The starting design is a nanobody of 116 residues, and it has no well-defined modelled position on its target, a DUF2255 family protein from Lactobacillus. All structures and binding effects described here come from computation, and none is measured.

Target sequence: MTEWTSEELKDFADVEALQNRPYEDDGKTFEQDIPTWTVPAGGKLYVRGAKGGDTKWVAFGTKNGGQVAVNGKKYEVDYELVTGPAEIEAVTAAFKNKYPAGPILTMMTGKVAESATVKLVKR

Starting nanobody: QVQLQESGGGLVQAGGSLRLSCAASGNTYWIVYMGWYRQAPGKEREFVAGIIFDTINYADSVKGRFTISRDNAKNTVYLQMNSLKPEDTAVYYCAAEDLARMRPYWGQGTQVTVSS

Modelled complex:
């Protein structure tokens, strides 16, 4: 397990989305490969499942891990569901700071998406 | 890059109906939101209706009269406007947002004029 460097976190902060590639149960095939909004906060890196616990990639990611990519750089990660209210609130503030007001931000900062706040832990 | 092309605007009498279309072209795979906004002269642009993922939302002023729908195969959203009123007169804009970009895409707008 390796902490994110300040330079890596800047890369994620400066892009609109990372490529989000959770593994299927075989640990090799990606369940999906789609852009996903991301925010660094408190030296850590986060994403959210917009539909909360019903988000399939969250279930596969938390079970099997996955890969994220930014600017052509690829990282093997674990997906940890965040349960602490203060950490969730800090991630919500980070989303509001990074992204403009609009329907996607509204969904990502709602209670459903907050319940599926995911910390990306570098392997 | 996404381009939005609106159509279906025009002049209609109060009580009438009109259907707007907005076709998205280009790199549309990651679009998760499409919606309609309107701007009357001297007023701010306001939300009318939108679809985000599979969830539909309407402004209170149009509920029961307007229906938004989406044809995913054509990357097109429609706004069926029934029981039109003079206060619905505005330029109607299509907007889209995708997961890979922070800024919305906007169409050029189509004029809807409802005469009394």
């Amino acid at each position: 397990m390796t902490e994110w460097t300040s330079e890596e976190l800047k890369d994620f902060a400066d892009v609109e989305a990372l490529q989000n590639r959770p593994y299927e149960d075989d640990g090799k095939t990606f369940e999906q490969d789609i852009p996903t909004w991301t925010v660094p906060a408190g030296g850590k890196l986060y994403v959210r499942g917009a539909k909360g616990g019903d988000t399939k990639w969250v279930a596969f990611g938390t079970k099997n891990g996955g890969q994220v990519a930014v600017n052509g750089k690829k990282y093997e990660v674990d997906y940890e569901l965040v349960t602490g209210p203060a950490e969730i609130e800090a991630v919500t503030a980070a989303f509001k700071n990074k992204y403009p007001a609009g329907p996607i931000l509204t969904m990502m900062t709602g209670k459903v998406a907050e319940s599926a706040t995911v910390k990306l832990v570098k392997r | 890059q996404v381009q939005l092309q609106e159509s279906g605007g025009g002049l209609v009498q109060a009580g009438g109906s009109l259907r707007l279309s907005c076709a998205a072209s280009g790199n549309t795979y990651w679009i998760v939101y499409m919606g309609w906004y309107r701007q009357a002269p001297g007023k701010e642009r306001e939300f009318v209706a939108g679809i985000i993922f599979d969830t539909i939302n309407y402004a209170d002023s149009v509920k029961g009269r307007f229906t938004i729908s989406r044809d995913n195969a054509k990357n097109t959203v429609y706004l069926q406007m029934n029981s039109l009123k003079p206060e619905d007169t505005a330029v109607y804009y299509c907007a889209a947002e995708d997961l890979a970009r922070m800024r919305p895409y906007w169409g050029q707008g189509t004029q809807v004029t409802v005469s009394s």

Numbering runs sequentially along each chain and follows no antibody scheme. Edits always refer to the nanobody, whose binding loops are CDR1, CDR2 and CDR3.

## Variant 1

The edits p.Tyr33Ile + p.Leu99Gly + p.Arg101Leu remove a ring from CDR1, and a hydrophobic side chain and a charge from CDR3. None of the old residues has a known partner. Binding after these edits is predicted to be reduced. The variant also lacks a reliable pose, so contacts cannot explain the decline.

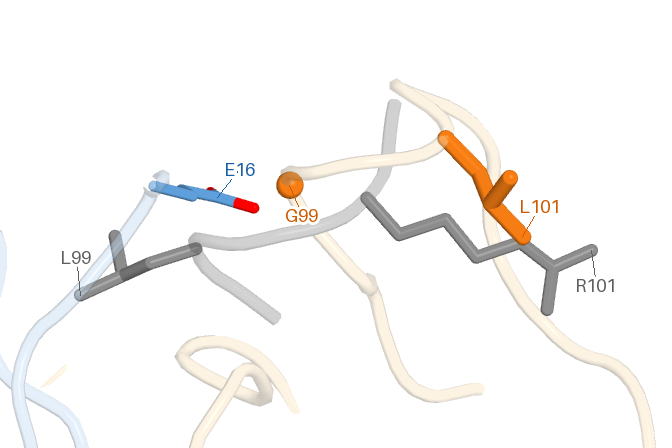
The edits p.Leu99Gly + p.Arg101Leu near target Glu16, with the old binder laid onto the new pose, old side chains in gray, new ones in orange and target residues in blue. In every panel, a dashed line is a polar contact in that particular model; only those that persist from model to model count as bonds in the text.

## Variant 2

With p.Tyr33Ala + p.Arg101Asn, two of the same unplaced residues become smaller. In silico, affinity declines relative to the starting design. The placement remains uncertain, and the effects of the two edits cannot be separated.

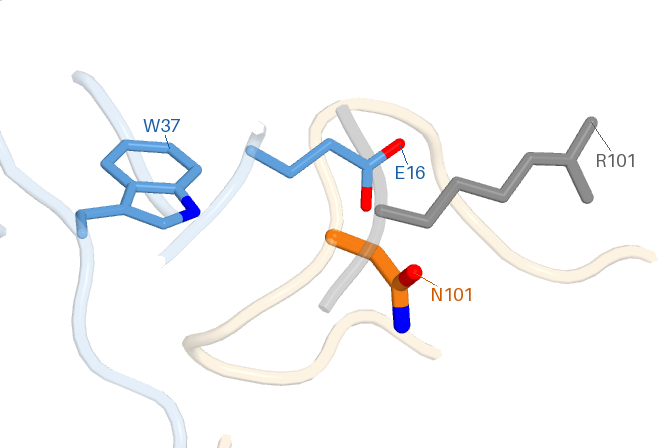
The edit p.Arg101Asn, with target Glu16 and Trp37.

## Variant 3

In CDR2, p.Ile52Thr makes a hydrophobic residue with no assigned contacts smaller and more polar. For predicted binding, the edit is harmful. A loss of nonpolar surface may be responsible, but there is no dependable pose to check this against.

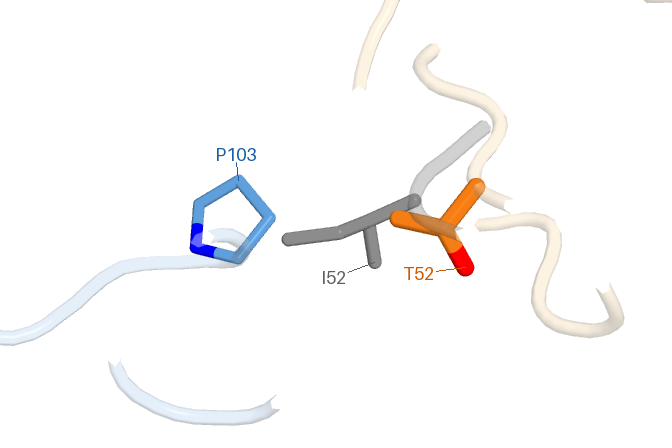
The edit p.Ile52Thr near target Pro103, with the old binder laid onto the new pose.

## Variant 4

Next door, p.Phe53Arg exchanges an aromatic ring, also without known partners, for a flexible, positively charged chain. Modelled binding after the edit is weaker. The nanobody still finds no settled position, which leaves the cause open and the starting design in place.

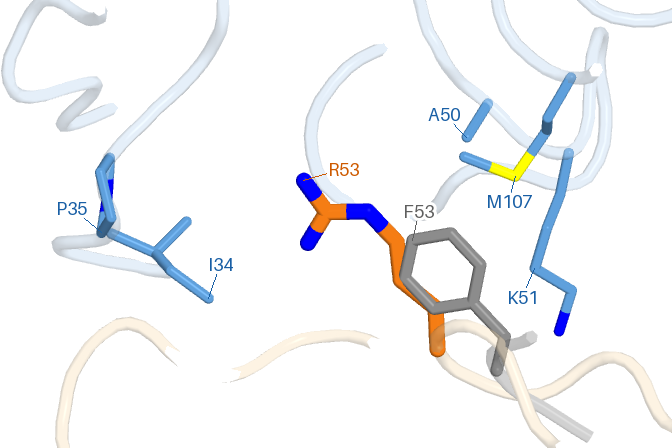
The edit p.Phe53Arg, with target Ile34, Pro35, Ala50, Lys51 and Met107.

## Variant 5

The pair p.Ala100Val + p.Arg101Ser enlarges one CDR3 residue and shortens its neighbor, neither of which has a defined contact. Computed affinity improves greatly over the starting design, and both edits are carried forward.

A credible pose now appears. Nanobody Val100 rests against Pro35 in a target strand, and Ser101 forms a backbone hydrogen bond with Glu16 in a target loop. Valine plausibly suits the nonpolar proline ring, while a small serine may let CDR3 approach closely. Neither edit is tested alone, so the gain belongs to the pair.

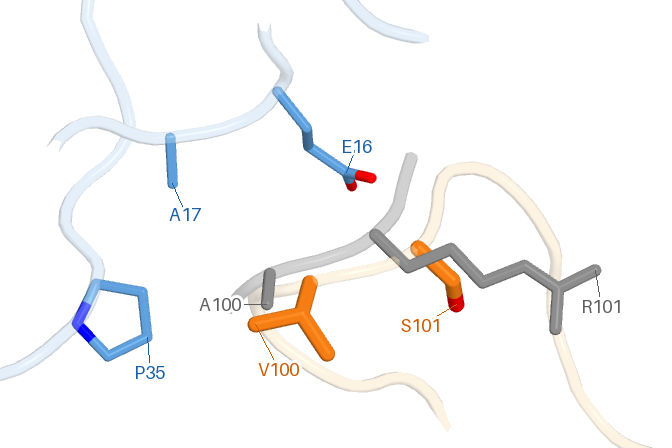
The edits p.Ala100Val + p.Arg101Ser, with target Glu16, Ala17 and Pro35.

## Variant 6

The edit p.Leu99Trp enlarges a CDR3 residue that touches target Pro35 and makes a backbone hydrogen bond with target Trp37. For binding to the target, it is predicted to be harmful.

The tryptophan keeps that bond, adds one to the backbone of target Pro35, and spreads across target Pro35, Thr36, Trp37, Ile104 and Met108. However, nanobody Met102 loses its backbone hydrogen bond with target Glu16. Fitting the large ring may shift the rest of the loop in this setting. A residue can gain contacts while the design as a whole loses ground.

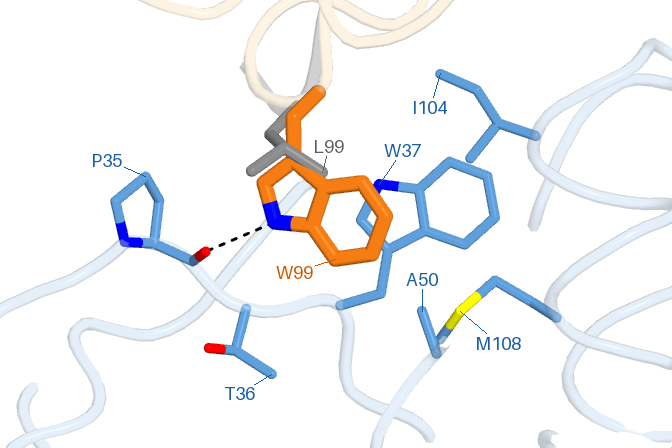
The edit p.Leu99Trp, with target Pro35, Thr36, Trp37, Ala50, Ile104 and Met108.

## Variant 7

In p.Tyr33Lys + p.Asp98Leu, the old tyrosine lies against Pro103 in a target helix, and the old aspartate only grazes target Glu16 and Ile104. Predicted binding after these edits is sharply reduced, and the pose becomes unreliable. Lysine is probably a poor substitute for a flat ring against proline, although the aspartate could also matter by shaping CDR3.

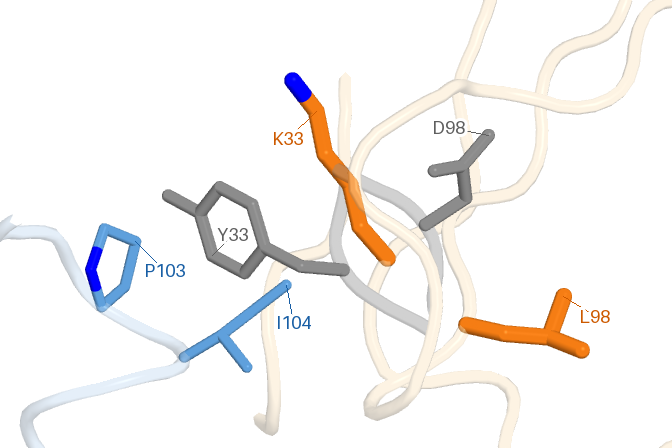
The edits p.Tyr33Lys + p.Asp98Leu, with target Pro103 and Ile104.

## Variant 8

The set p.Val32Pro + p.Asp98Glu + p.Val100Ile alters the lightly engaged aspartate and two valines, Val32 against target Ile104 and Val100 against target Pro35. In silico, affinity falls far below that of the best design so far. No clear pose survives. Proline restricts the backbone and may distort CDR1, but the two longer side chains could also crowd the interface.

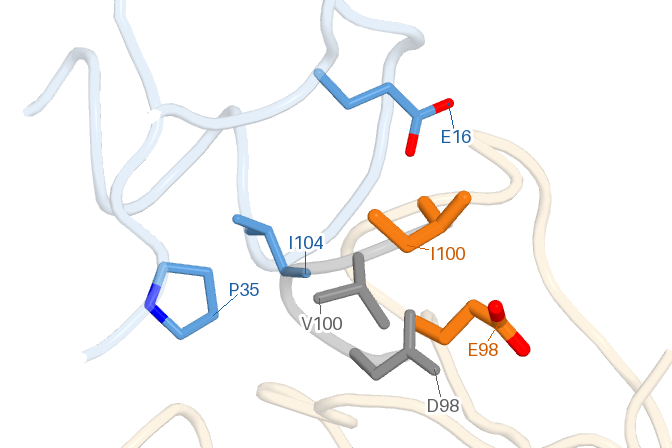
The edits p.Asp98Glu + p.Val100Ile, with target Glu16, Pro35 and Ile104.

## Variant 9

Here the edits are p.Ile31Val + p.Phe53Tyr + p.Val100Ala. Nanobody Ile31 has no persistent contact, Phe53 sits against target Ala50, Lys51 and Met107, and Val100 covers target Pro35. For modelled binding, the combination is harmful.

Val31 stays out of contact, Tyr53 retains target Ala50 and Met107 but not Lys51, and Ala100 leaves target Pro35 and merely brushes Glu16. Lost packing is a likely cost, though it cannot be pinned on one edit. The pose persists, so valine at 100 is not essential for it.

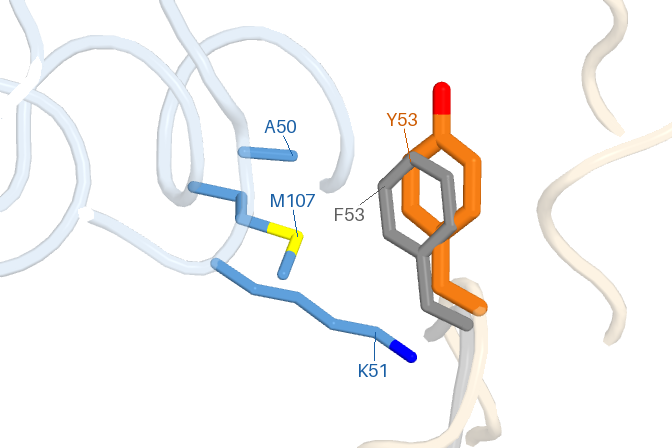
The edit p.Phe53Tyr, with target Ala50, Lys51 and Met107.

## Variant 10

The combination p.Phe53Tyr + p.Leu99Trp + p.Arg103Tyr is built on variant 5. There, Phe53 meets target Ala50, Lys51 and Met107, Leu99 engages target Pro35 and Trp37, and Arg103 has no lasting partner. Binding after these edits is predicted to improve, and all three are carried forward.

Nanobody Tyr53 lies against target Lys51 and Met107, and Tyr103 reaches target Pro100. Trp99 keeps the backbone bond with target Trp37 and contacts target Trp37, Ala50, Ile104, Met107 and Met108, a hydrophobic surface well suited to a broad ring. These gains apparently outweigh the loss of the bond between nanobody Ser101 and target Glu16.

Tryptophan alone is unfavorable in variant 6, so its value seems to depend on the accompanying edits. The new Tyr103 contact may be the difference, but no variant isolates it.

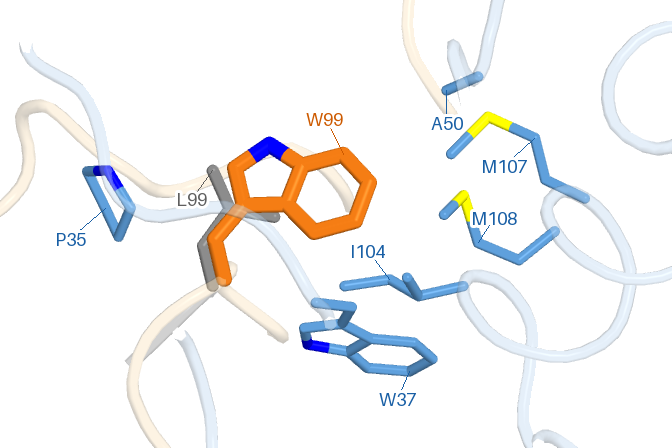
The edit p.Leu99Trp, with target Pro35, Trp37, Ala50, Ile104, Met107 and Met108.

## Variant 11

The edits p.Glu97Tyr + p.Trp99Leu replace a CDR3 glutamate that leans on target Pro103 and Ile104, along with the tryptophan on the hydrophobic surface. Computed affinity declines steeply relative to the best design so far, and the placement is no longer trustworthy. Leucine at 99 supports a pose in variant 5, which casts suspicion on a bulky tyrosine beside the target helix. Losing the tryptophan may also contribute.

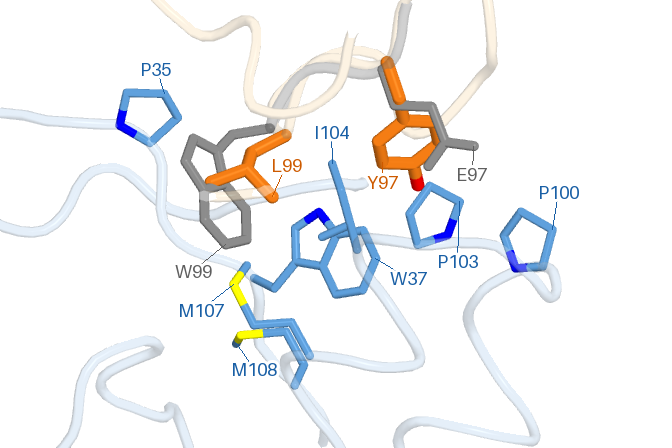
The edits p.Glu97Tyr + p.Trp99Leu, laid onto the earlier design's pose, with target residues including Trp37, Pro103, Ile104 and Met107.

## Variant 12

All three loops change in p.Tyr33Arg + p.Ile52Val + p.Ser101Ala. Nanobody Tyr33 covers target Pro103, Ile52 fits against target Pro103, Ile104 and Met107, and Ser101 just skims target Glu16. For predicted binding, the set is very harmful, and no dependable pose remains. Adding a charge and trimming isoleucine could both weaken packing on the nonpolar helix face, although their shares are unknown.

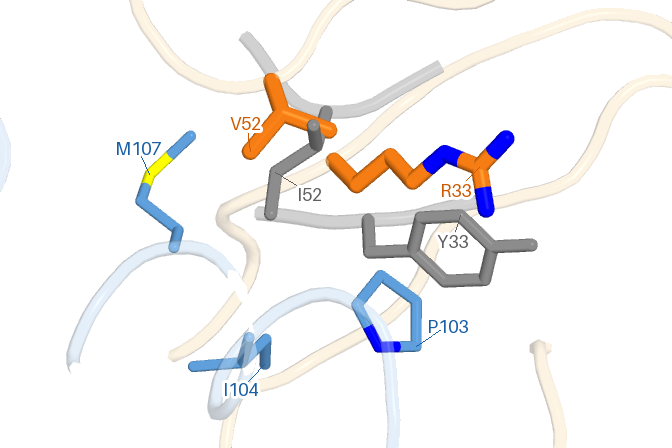
The edits p.Tyr33Arg + p.Ile52Val, with target Pro103, Ile104 and Met107.

## Variant 13

With p.Ile52Leu + p.Trp99Asp + p.Val100Leu, the edits reach the isoleucine on the target helix, the tryptophan beside target Trp37 and the valine on target Pro35. Modelled binding after them is greatly reduced, and the nanobody loses its defined position. Aspartate is the most obvious suspect, because burying a charge against hydrophobic residues is costly. The leucines also branch differently from the residues they replace and may fit less well.

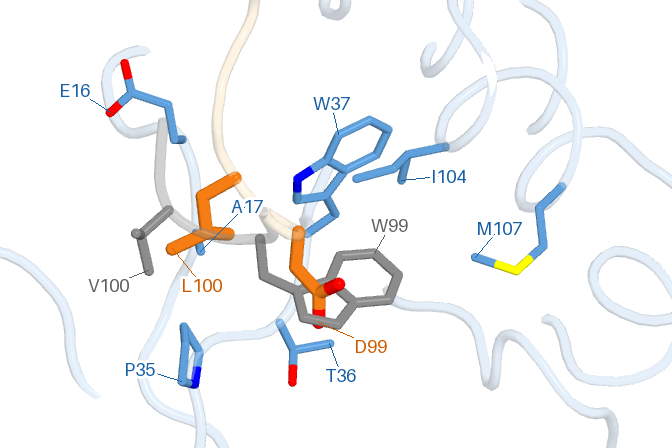
The edits p.Trp99Asp + p.Val100Leu, laid onto the earlier design's pose, with target residues including Pro35, Trp37, Ile104 and Met107.

## Variant 14

In p.Trp30Arg + p.Val32Thr + p.Tyr103Phe, the old CDR1 tryptophan covers target Ile34 and Pro35, the valine touches target Ile104, and the tyrosine meets target Pro100. In silico, affinity drops far below that of the best design so far. The pose is again uncertain. Both CDR1 edits bring polar groups to nonpolar partners, a likelier cause than the lost tyrosine hydroxyl, though none is examined separately.

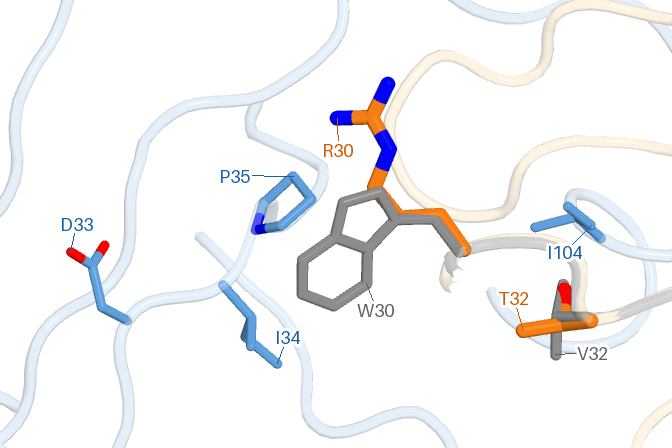
The edits p.Trp30Arg + p.Val32Thr, laid onto the earlier design's pose, with target Asp33, Ile34, Pro35 and Ile104.

## Variant 15

The edit p.Tyr29Arg places a positive charge in CDR1, where the tyrosine makes no consistent contact. For binding to the target, it is predicted to be beneficial, and it is carried forward. The arginine makes no consistent contact either, so the interface does not explain the gain. Longer-range attraction to acidic target residues is one untested possibility.

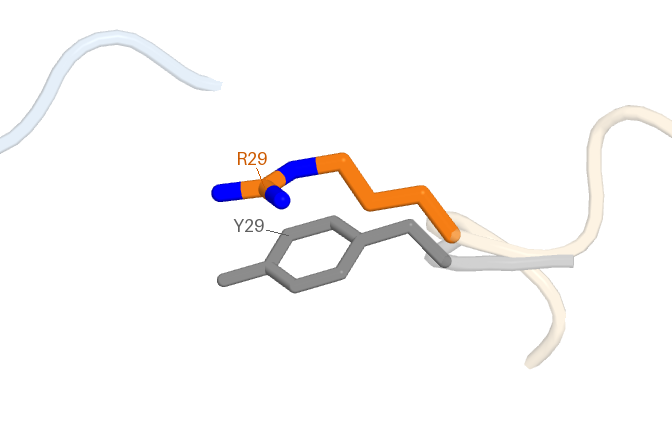
The edit p.Tyr29Arg, with no target residue close enough to be drawn.

## Variant 16

In CDR3, p.Met102Arg replaces a neutral side chain that rests on target Glu16 and Pro100. Binding after the edit is predicted to improve over variant 15, and the edit is kept.

The arginine gives up target Pro100 but stays against Glu16, now forming a salt bridge with it. It also hydrogen-bonds to the backbone of target Lys98. The likely advantage is that arginine keeps a long chain for packing while adding a charged tip, which satisfies polar partners that methionine cannot.

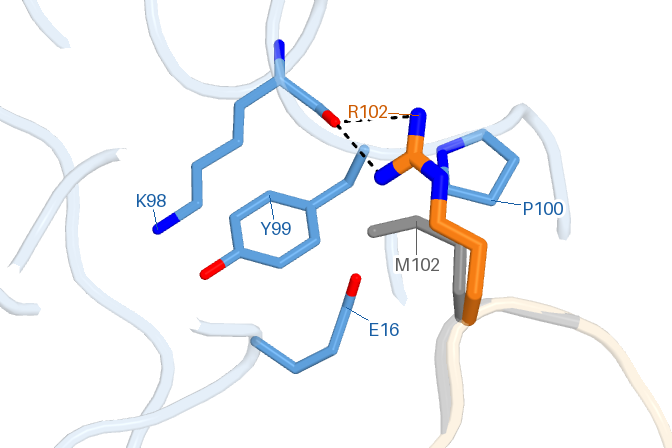
The edit p.Met102Arg, with target Glu16, Lys98, Tyr99 and Pro100.

## What the predictions favor

Variant 16 is the best design overall, with a confidently modelled interface and far better predicted binding than the start. It carries p.Tyr29Arg + p.Phe53Tyr + p.Leu99Trp + p.Ala100Val + p.Arg101Ser + p.Met102Arg + p.Arg103Tyr.

Final nanobody: QVQLQESGGGLVQAGGSLRLSCAASGNTRWIVYMGWYRQAPGKEREFVAGIIYDTINYADSVKGRFTISRDNAKNTVYLQMNSLKPEDTAVYYCAAEDWVSRYPYWGQGTQVTVSS

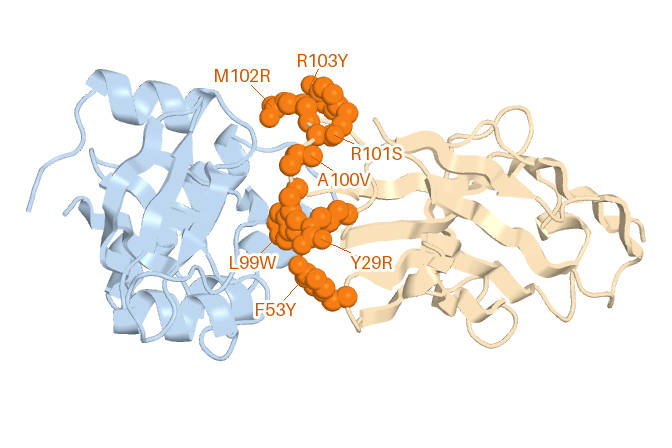
The whole final complex, with the target in pale blue, the nanobody in pale orange and side chains that differ from the start as orange spheres.

The predictions favor hydrophobic and aromatic residues at the center of this site. Nanobody Val32, Tyr33 and Ile52, joined by Glu97, cover the target helix face of Pro103, Ile104 and Met107. Nanobody Trp30 and Val100 cover the target strand around Pro35. Trp99 spans the two regions and makes a backbone bond with target Trp37, but it is favored only alongside Tyr53 and Tyr103, with Tyr53 itself resting on target Lys51 and Met107.

Charge is favored where it has an opposite partner, with nanobody Arg102 at target Glu16 and nanobody Asp54 at target Lys51. Serine at 101 and arginine at 29 also belong to the preferred design, although neither has a clear role in its contacts.

The changes to avoid, judging mostly from combined edits, are charged residues at nanobody positions 30, 33, 53 and 99, proline or threonine at 32, a bulky ring at 97, and departures from isoleucine at 52 or valine at 100.